Target, a dehydrogenase from Entomomonas: MSQSITTTLEQLAHVRQILVALTETEQVSADEHALFIERFDELMQLLQDNAEDSQYLGQEIISQIFFRYPQVAHLIPRELLWFFGGDCLHFMPDEEIDLFQQLEDLQYQAESNGESFNWLQAKQQLLQKKP

Starting antibody Fv, numbered sequentially along each chain: VH: EVQLQQSGAELVKPGASVKLSCTASGFTSNKYIIHWVKQRPEQGLEWIGRILFALGETKYDPKFQGKATITADTSSNTAYLQLSSLTSEDTAVYYCARGTSFAYWGQGTTLTVSS VL: DIVLTQSQKFMSTSVGDRVSVTCKASQNIKNKLAWYQQKPGQSPKALIYSATSRQSGVPDRFTGSGSGTDFTLTISNVQSEDLAEYFCQQNDAFPYTFGGGTKLEIK

The predicted pose of the binder on its target:
Amino acid sequence: MSQSITTTLEQLAHVRQILVALTETEQVSADEHALFIERFDELMQLLQDNAEDSQYLGQEIISQIFFRYPQVAHLIPRELLWFFGGDCLHFMPDEEIDLFQQLEDLQYQAESNGESFNWLQAKQQLLQKKP
Amino acid sequence: EVQLQQSGAELVKPGASVKLSCTASGFTSNKYIIHWVKQRPEQGLEWIGRILFALGETKYDPKFQGKATITADTSSNTAYLQLSSLTSEDTAVYYCARGTSFAYWGQGTTLTVSS
Amino acid sequence: DIVLTQSQKFMSTSVGDRVSVTCKASQNIKNKLAWYQQKPGQSPKALIYSATSRQSGVPDRFTGSGSGTDFTLTISNVQSEDLAEYFCQQNDAFPYTFGGGTKLEIK
């Protein structure tokens, strides 16, 4: 029960823009980079079609950013790692996994009681620092 | 309905091993965390460890290192707690729970270690 | 390990009263404290997370307060069904730890 497909596609489009910007820096192999972006577009199409393979392809593609493009890995929305799961979870520290698990559980409980749930608001509340 | 269903009560002899189970249902995701907790009347609640279900990765309280082994079977949505070399100190109710806030608890499994 | 101390093991009260259960951590745990209710013969039930936030479905007479090392669960307008043991629990660092519990009796 994570974020919607529409939100996920928006986040992927943002990551895609970042990857395209790397082409202008000449820090990447043009041929390999173009092929990677084509895989990104395939993922976005599979998600839009609600295809069964989208989860596994997403796990692979998002994880590969950490190996192939470490200079921009910090720009990936953390919700994408949680949404796809699998090997993506290797890139999340324990406290972050706990945060997303808590958010998902709060969402389940609210929905069980017929209540609405605001993911972003709840996340901000859980991240609030106290002296 | 979201539910954690635990296996039934166990009566075992000292020195034996036992494997307790916790089956999750009603959840739409299997990338969750399952914790195991020991409860004895005079000792209270003790966190044993947890497993990240999707990766099979575990963390344990050092006190339970070598005593407890936590595993998971993603095809059956079941987590397991294996306890080895049982003694009377292992007599307790064992709970599984989901999530950092322990929002969902199983019904508990009573383990009695008796000669 | 972070030790959580609930100094009162037993408390007695009457329906309609206000009671406070305390929990003291051996080090600063920020707001990473939860409260649980365990009624006789039942599994624990989550009441409060992040020190002050109420779990969905928990009556608003249950209020969490505090931060750092000193935390309080306050039950206003106590009801007969509040007969239970109350535990605090920290999730700031592994291993996670629980307080010793406070048993609330209703006269």
């Amino acid at each position: 029960m994570s974020q919607s497909i529409t939100t996920t596609l928006e986040q992927l489009a943002h990551v895609r823009q970042i990857l395209v910007a790397l082409t202008e820096t000449e820090q990447v192999s043009a041929d390999e980079h173009a092929l990677f972006i084509e895989r990104f577009d395939e993922l976005m199409q599979l998600l839009q079609d609600n295809a069964e393979d989208s989860q596994y392809l997403g796990q692979e593609i998002i994880s590969q950013i950490f190996f192939r493009y470490p200079q921009v890995a910090h720009l990936i929305p953390r919700e994408l790692l949680w949404f796809f799961g699998g090997d993506c979870l290797h890139f999340m520290p324990d406290e972050e996994i706990d945060l997303f698990q808590q958010l998902e559980d709060l969402q389940y409980q609210a929905e069980s009681n017929g209540e609405s749930f605001n993911w972003l608001q709840a996340k901000q509340q859980l991240l609030q620092k106290k002296p | 309905e979201v539910q954690l269903q635990q296996s039934g009560a166990e009566l075992v002899k000292p020195g034996a091993s036992v494997k307790l189970s916790c089956t999750a249902s009603g959840f739409t995701s299997n990338k969750y965390i399952i914790h195991w907790v020991k409860q004895r009347p005079e000792q209270g609640l003790e966190w044993i460890g947890r497993i990240l279900f999707a990766l099979g990765e575990t963390k344990y309280d050092p006190k339970f290192q070598g005593k407890a082994t936590i595993t998971a079977d993603t095809s059956s949505n079941t987590a397991y707690l294996q306890l080895s070399s049982l003694t009377s100190e292992d007599t307790a109710v064992y709970y599984c729970a989901r999530g950092t806030s322990f929002a969902y608890w199983g019904q508990g499994t009573t383990l009695t270690v008796s000669s | 390990d972070i030790v959580l101390t609930q100094s009162q093991k037993f408390m007695s009260t009457s329906v309609g009263d206000r009671v406070s259960v305390t929990c003291k951590a051996s080090q600063n745990i920020k707001n990473k404290l939860a409260w649980y209710q365990q009624k006789p013969g039942q599994s624990p039930k989550a009441l409060i997370y992040s020190a002050t936030s109420r779990q969905s479905g928990v009556p608003d007479r249950f209020t969490g307060s505090g931060s750092g090392t000193d935390f309080t669960l306050t039950i206003s307008n106590v009801q007969s069904e509040d007969l239970a043991e109350y535990f605090c629990q920290q999730n700031d660092a592994f291993p996670y730890t629980f307080g010793g519990g406070t048993k609330l009796e209703i006269k």

All structures and binding effects described here are computed, and none has been measured.

## VL Asp92Tyr

VL Asp92, in CDR-L3, makes no lasting contact with the target. Against the starting design, which is the first baseline, the mutant is far less likely to bind, by the model. It has no reliable binding pose, a result the contacts do not explain.

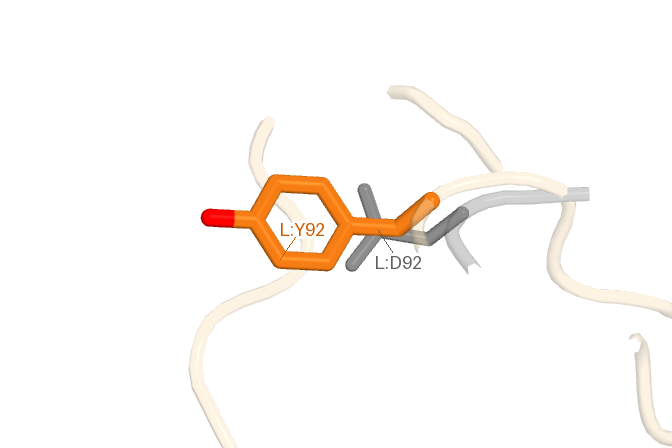
VL Asp92Tyr, with the old side chain gray and the new one orange; target residues, blue in the close-ups, are too distant to appear here. Only one of the repeated predictions is pictured each time, with dashes for its possible hydrogen bonds; the text follows the consensus of the predictions, so the two can differ.

## VH Thr28Ala / VL Tyr49His

VH Thr28, in CDR-H1, hydrogen-bonds to target Tyr108 and the Met1 backbone. Framework residue VL Tyr49 rests against target Leu106 and Leu126. The modelled interface deteriorates. Neither replacement keeps a steady contact, and VH Phe27 leaves target Tyr108. Alanine lacks the hydroxyl and histidine is a more polar partner for leucines, so either could contribute.

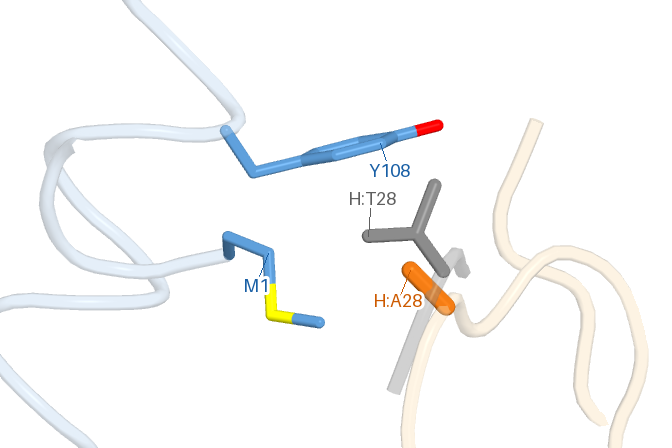
VH Thr28Ala with target Met1 and Tyr108.

## VH Lys31Leu / VL Tyr49Ser

VH Lys31, in CDR-H1, lies against target Trp82 and hydrogen-bonds to its backbone, while VL Tyr49 covers the target's leucine pair. The combination is predicted to be severely damaging, and the model cannot place the antibody with confidence. Losing lysine's hydrogen-bonding amine or tyrosine's broad ring could be responsible.

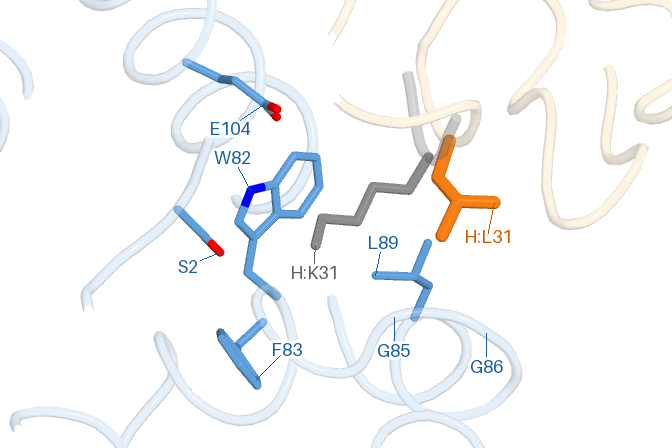
VH Lys31Leu laid onto the baseline pose, near target Trp82, Phe83 and Leu89.

## VL Tyr49Phe/Tyr96Asn

VL Tyr49 contacts target Leu106 and Leu126, and VL Tyr96, in CDR-L3, only grazes target Asp98. This mutant comes out far behind in the prediction, with no dependable pose. Phenylalanine keeps the ring, so the cause may be the missing hydroxyl at 49 or lost structural support at 96.

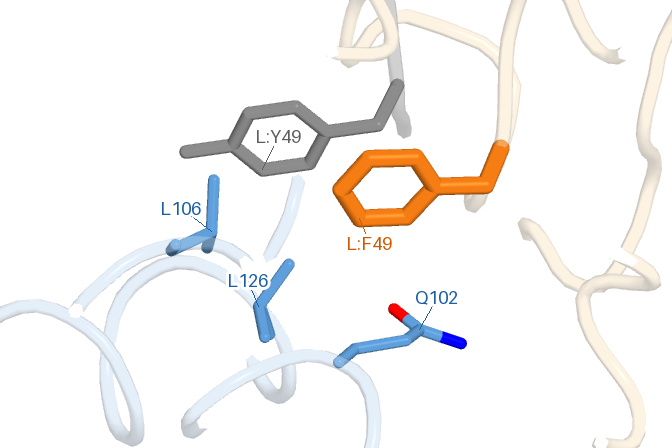
VL Tyr49Phe with target Gln102, Leu106 and Leu126.

## VH Leu55Ser

VH Leu55, in CDR-H2, sits against target Leu89 and His90. The substitution is predicted to weaken binding sharply, and no convincing pose remains. Serine is probably too small and polar to cover this hydrophobic spot.

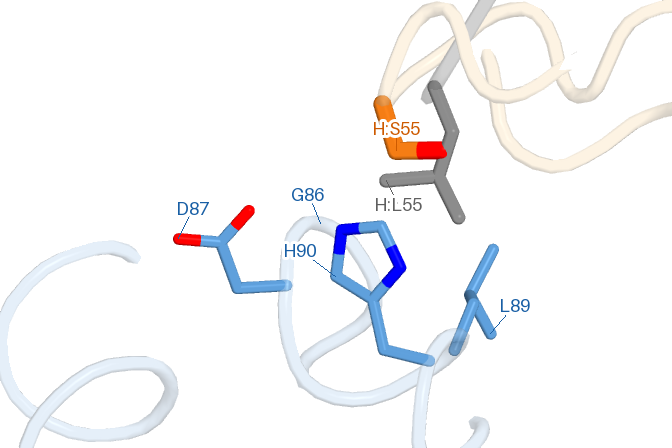
VH Leu55Ser with target Gly86, Asp87, Leu89 and His90.

## VH Gly99His/Tyr104Gly

In CDR-H3, VH Gly99 brushes target Gln101 and Asp105. VH Tyr104 spans target Asp105, Tyr108 and Gln109, hydrogen-bonding to the Gln109 backbone. The mutant is less likely to bind, by the model. In a shifted pose, VH His99 meets target Asp98, but VH Gly104 holds nothing and VH Thr28 loses target Tyr108. The new contacts probably cannot make up for the missing ring.

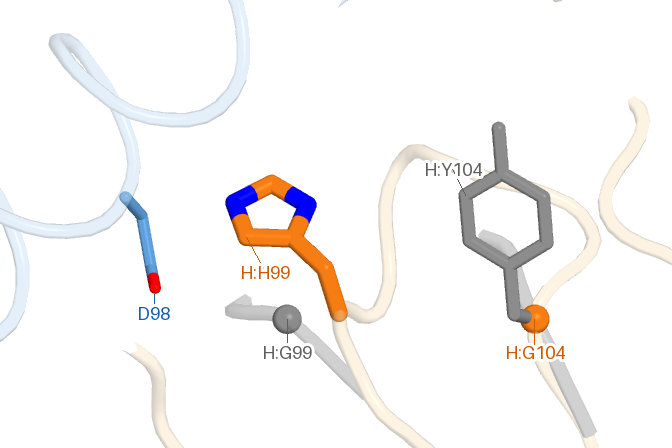
VH Tyr104Gly/Gly99His with target Asp98, the old binder laid onto the new pose.

## VH Ala103Val

VH Ala103, in CDR-H3, touches target Gln109 and hydrogen-bonds to it through its own backbone. Valine is predicted to be tolerated, with no real gain, and the baseline stays. It still touches Gln109, but the hydrogen bond goes, as does VH Tyr104's packing on that residue. The extra bulk may simply trade one contact for another.

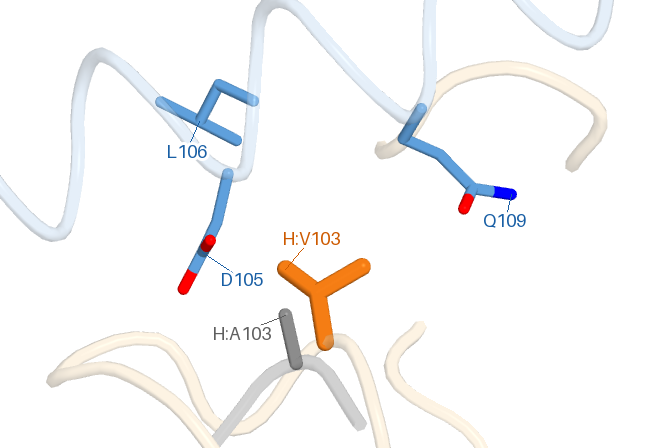
VH Ala103Val with target Asp105, Leu106 and Gln109.

## VH Tyr104Phe / VL Tyr49Asn

VH Tyr104 lies across target Asp105, Tyr108 and Gln109, and VL Tyr49 across target Leu106 and Leu126. Together the substitutions are predicted to weaken binding. The pose moves, VH Phe104 only skims target Asp105, and VL Asn49 has no stable partner. VH Phe27 and Thr28 also lose their hold on target Tyr108. Asparagine seems poorly suited to the leucines, though its effect cannot be separated from phenylalanine's.

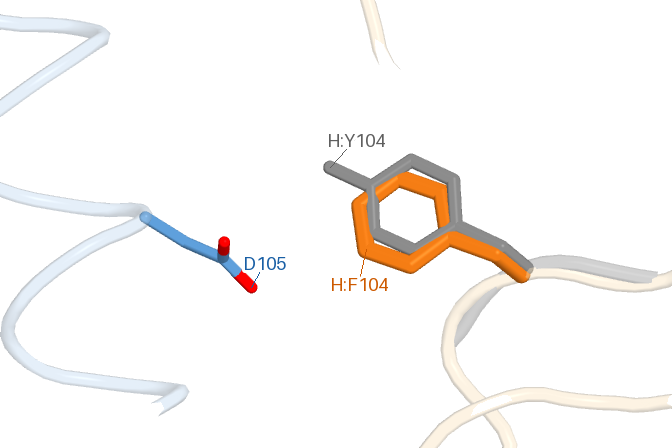
VH Tyr104Phe with target Asp105, the old binder laid onto the new pose.

## VH Leu52Tyr

VH Leu52, in CDR-H2, nestles against target Leu89 and Ile97. The modelled interface deteriorates drastically, leaving no trustworthy pose. One possible reason is the cost of burying a hydroxyl against these nonpolar side chains.

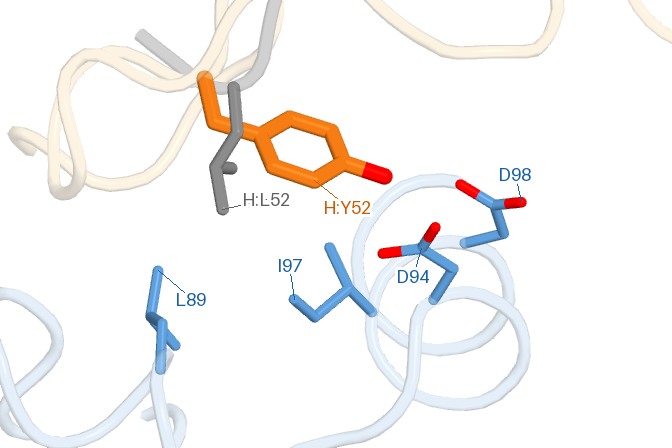
VH Leu52Tyr with target Leu89, Asp94, Ile97 and Asp98.

## VH Tyr32Ile/Arg98Val

VH Tyr32, in CDR-H1, lightly touches target Gln101. VH Arg98, in CDR-H3, forms a salt bridge with target Asp105. The mutant comes out about level in the prediction and is not kept. The pose shifts and the salt bridge disappears, while VH Ile32 packs against target Gln101 and VH Thr28 hydrogen-bonds to target Glu104 in place of Tyr108. Gains and losses appear to cancel.

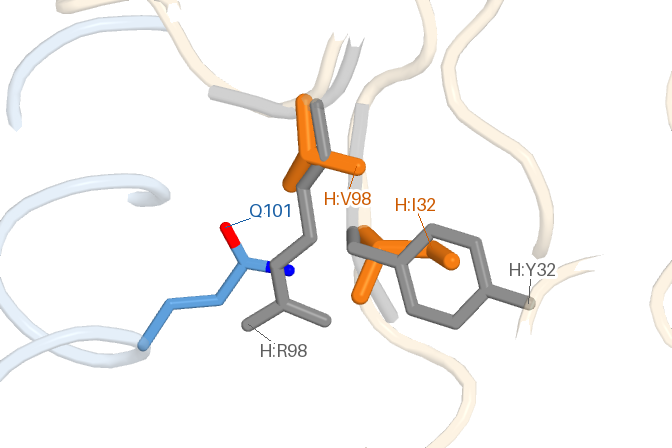
VH Arg98Val/Tyr32Ile with target Gln101, the old binder laid onto the new pose.

## VH Thr28Tyr/Lys31Trp

VH Thr28 hydrogen-bonds to target Met1 and Tyr108, and VH Lys31 to the backbone of target Trp82. By the model, binding becomes much less likely, and the antibody's position is uncertain. The large rings may crowd CDR-H1, or lysine's amine may be missed.

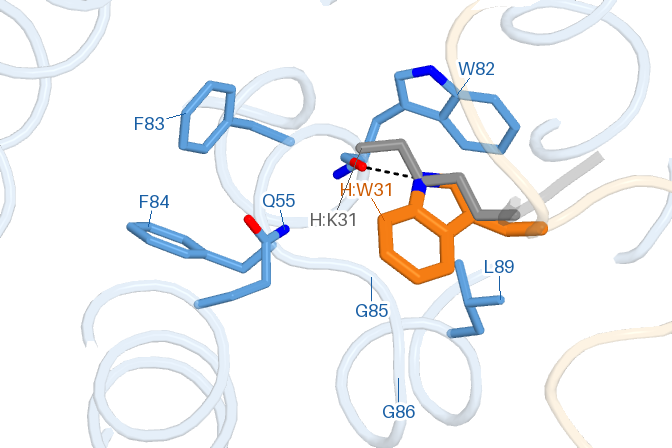
VH Lys31Trp near target Trp82, Phe83, Phe84 and Leu89.

## VH Leu52Phe / VL Asn31Ile

VH Leu52 contacts target Leu89 and Ile97, while VL Asn31, in CDR-L1, just reaches target Gln128. The modelled interface improves, and this mutant becomes the baseline.

VH Phe52 keeps leucine's partners and adds target Trp82, whereas VL Ile31 only brushes target Lys129 and Lys130. VH Arg50 gains a salt bridge with target Asp98, and target Tyr108 exchanges its contacts with VH Phe27 and Thr28 for a hydrogen bond to the VH Val2 backbone. A ring without tyrosine's hydroxyl plausibly suits the hydrophobic patch, although neither substitution is tested alone.

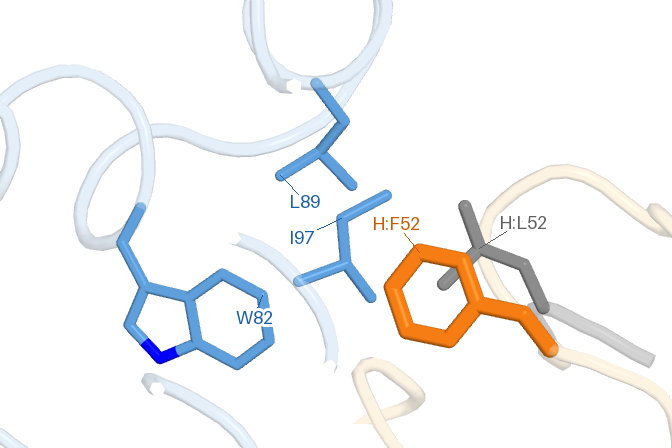
VH Leu52Phe with target Trp82, Leu89 and Ile97.

## VH Thr28Ile/Tyr104Trp

In the new baseline, VH Thr28 merely grazes target Met1, and VH Tyr104 rests on target Gln109. The pair is predicted to be advantageous and is carried forward. VH Trp104 stretches across target Asp105, Tyr108 and Gln109. VH Ile28 has no steady contact, but neighboring VH Phe27 now meets target Met1, Glu104 and Tyr108. The broad indole may cover this helix better, and isoleucine may help indirectly.

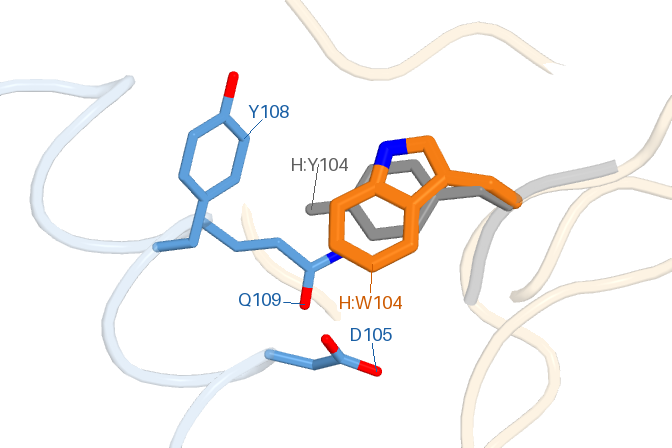
VH Tyr104Trp with target Asp105, Tyr108 and Gln109.

## VH Gly99Ser/Thr100Ile

VH Gly99 lies lightly against target Gln101 and Asp105. VH Thr100 packs against target Asp98 and Gln102, with hydrogen bonds to the Asp98 backbone and Gln101. The prediction puts this mutant far behind, without a credible pose. Isoleucine removes a hydroxyl from a polar site, and serine may restrict the loop; either could matter.

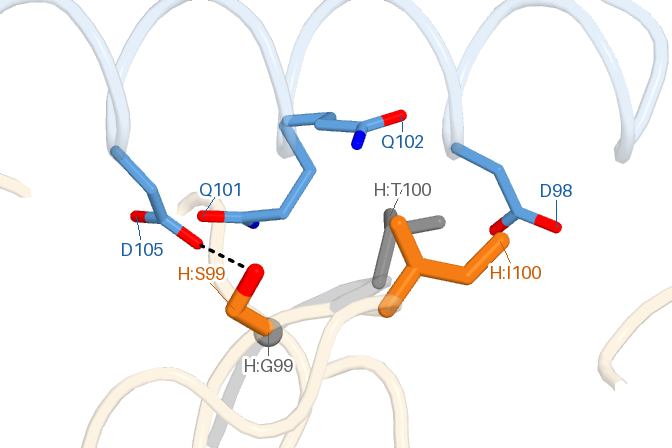
VH Thr100Ile/Gly99Ser with target Asp98, Gln101, Gln102 and Asp105.

## VH Tyr32Met

VH Tyr32 makes only glancing contact with target Gln101. Methionine is predicted to strengthen binding and joins the baseline. Its own contact is equally faint, so the benefit is probably indirect, perhaps through CDR-H1 settling differently. VH Ser29 gains a hydrogen bond to target Glu104, while VH Phe27 leaves target Met1 and VH Arg98 loses its salt bridge with target Asp105.

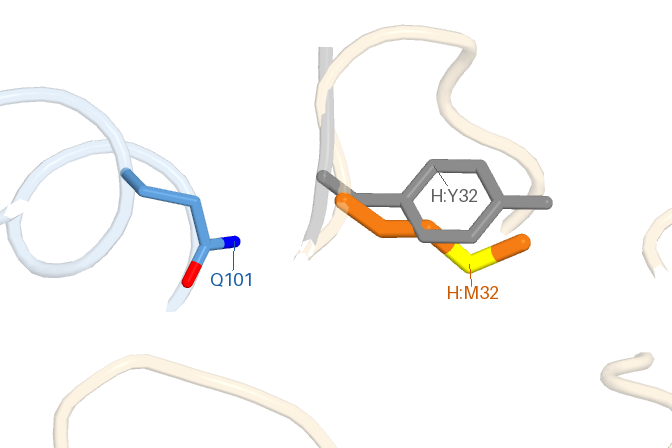
VH Tyr32Met with target Gln101.

## VH Ile33Leu/Trp104Tyr

VH Ile33, in CDR-H1, leans on target Gln101, and VH Trp104 covers target Asp105, Tyr108 and Gln109. The mutant comes out behind in the prediction, so the baseline stays. VH Leu33 keeps its packing and adds a backbone hydrogen bond to target Gln101, and the VH Arg98 salt bridge returns. VH Tyr104, however, offers only a hydrogen bond to target Gln109. The lost packing probably outweighs the polar gains, though leucine may share the blame.

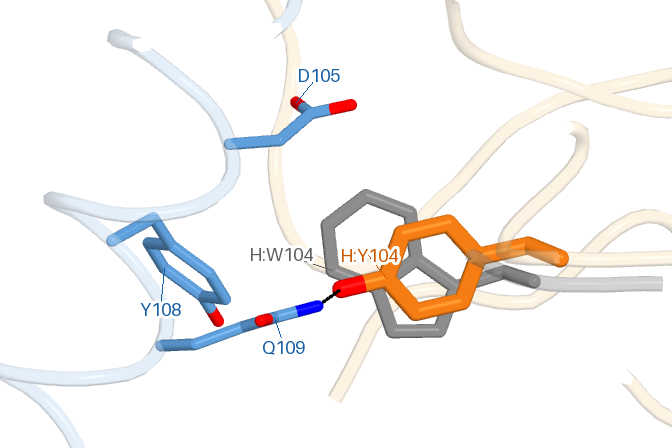
VH Trp104Tyr with target Asp105, Tyr108 and Gln109.

## The best design and what the predictions favor

The best design carries VH Thr28Ile/Tyr32Met/Leu52Phe/Tyr104Trp and VL Asn31Ile. It comes out far ahead of the start in the prediction, with a confidently modelled interface.

Final sequence: VH: EVQLQQSGAELVKPGASVKLSCTASGFISNKMIIHWVKQRPEQGLEWIGRIFFALGETKYDPKFQGKATITADTSSNTAYLQLSSLTSEDTAVYYCARGTSFAWWGQGTTLTVSS VL: DIVLTQSQKFMSTSVGDRVSVTCKASQNIKIKLAWYQQKPGQSPKALIYSATSRQSGVPDRFTGSGSGTDFTLTISNVQSEDLAEYFCQQNDAFPYTFGGGTKLEIK

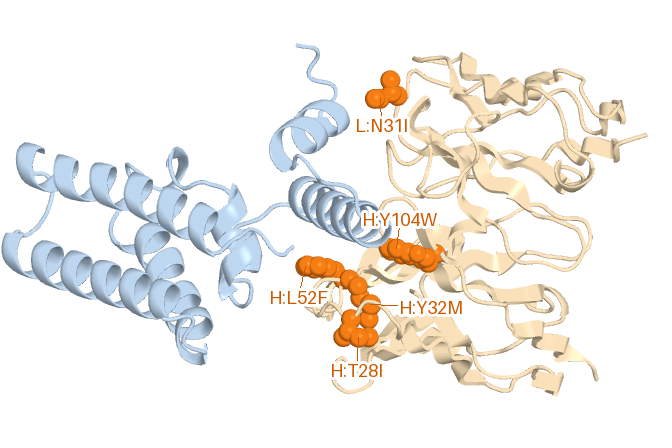
The final complex, with the target pale blue, the binder pale orange and side chains that differ from the start as orange spheres.

The predictions favor nonpolar cover for target Trp82, Leu89, His90 and Ile97, supplied by VH Phe52 and Leu55, with VH Lys31 bonding to the Trp82 backbone. Along target Glu104, Asp105, Tyr108 and Gln109, they favor broad rings, namely VH Phe27 and Trp104. VL Tyr49 covers target Leu106 and Leu126, and every mutant replacing it fares worse, though always alongside another substitution.

Polar groups complete the modelled interface. VH Lys59 and Arg50 pair with target Asp94 and Asp98, VH Thr100 hydrogen-bonds to target Asp98 and Gln101, and VH Ser29 and VL Ser56 reach target Glu104 and Asn113. The salt bridge to target Asp105 appears dispensable, and methionine is preferred to tyrosine at VH 32.

The clearest things to avoid, by the model, are tyrosine at VH 52, serine at VH 55 and tyrosine at VL 92, each very damaging alone. Paired substitutions also caution against replacing VH Lys31, Gly99 or Thr100, or shrinking VH 104.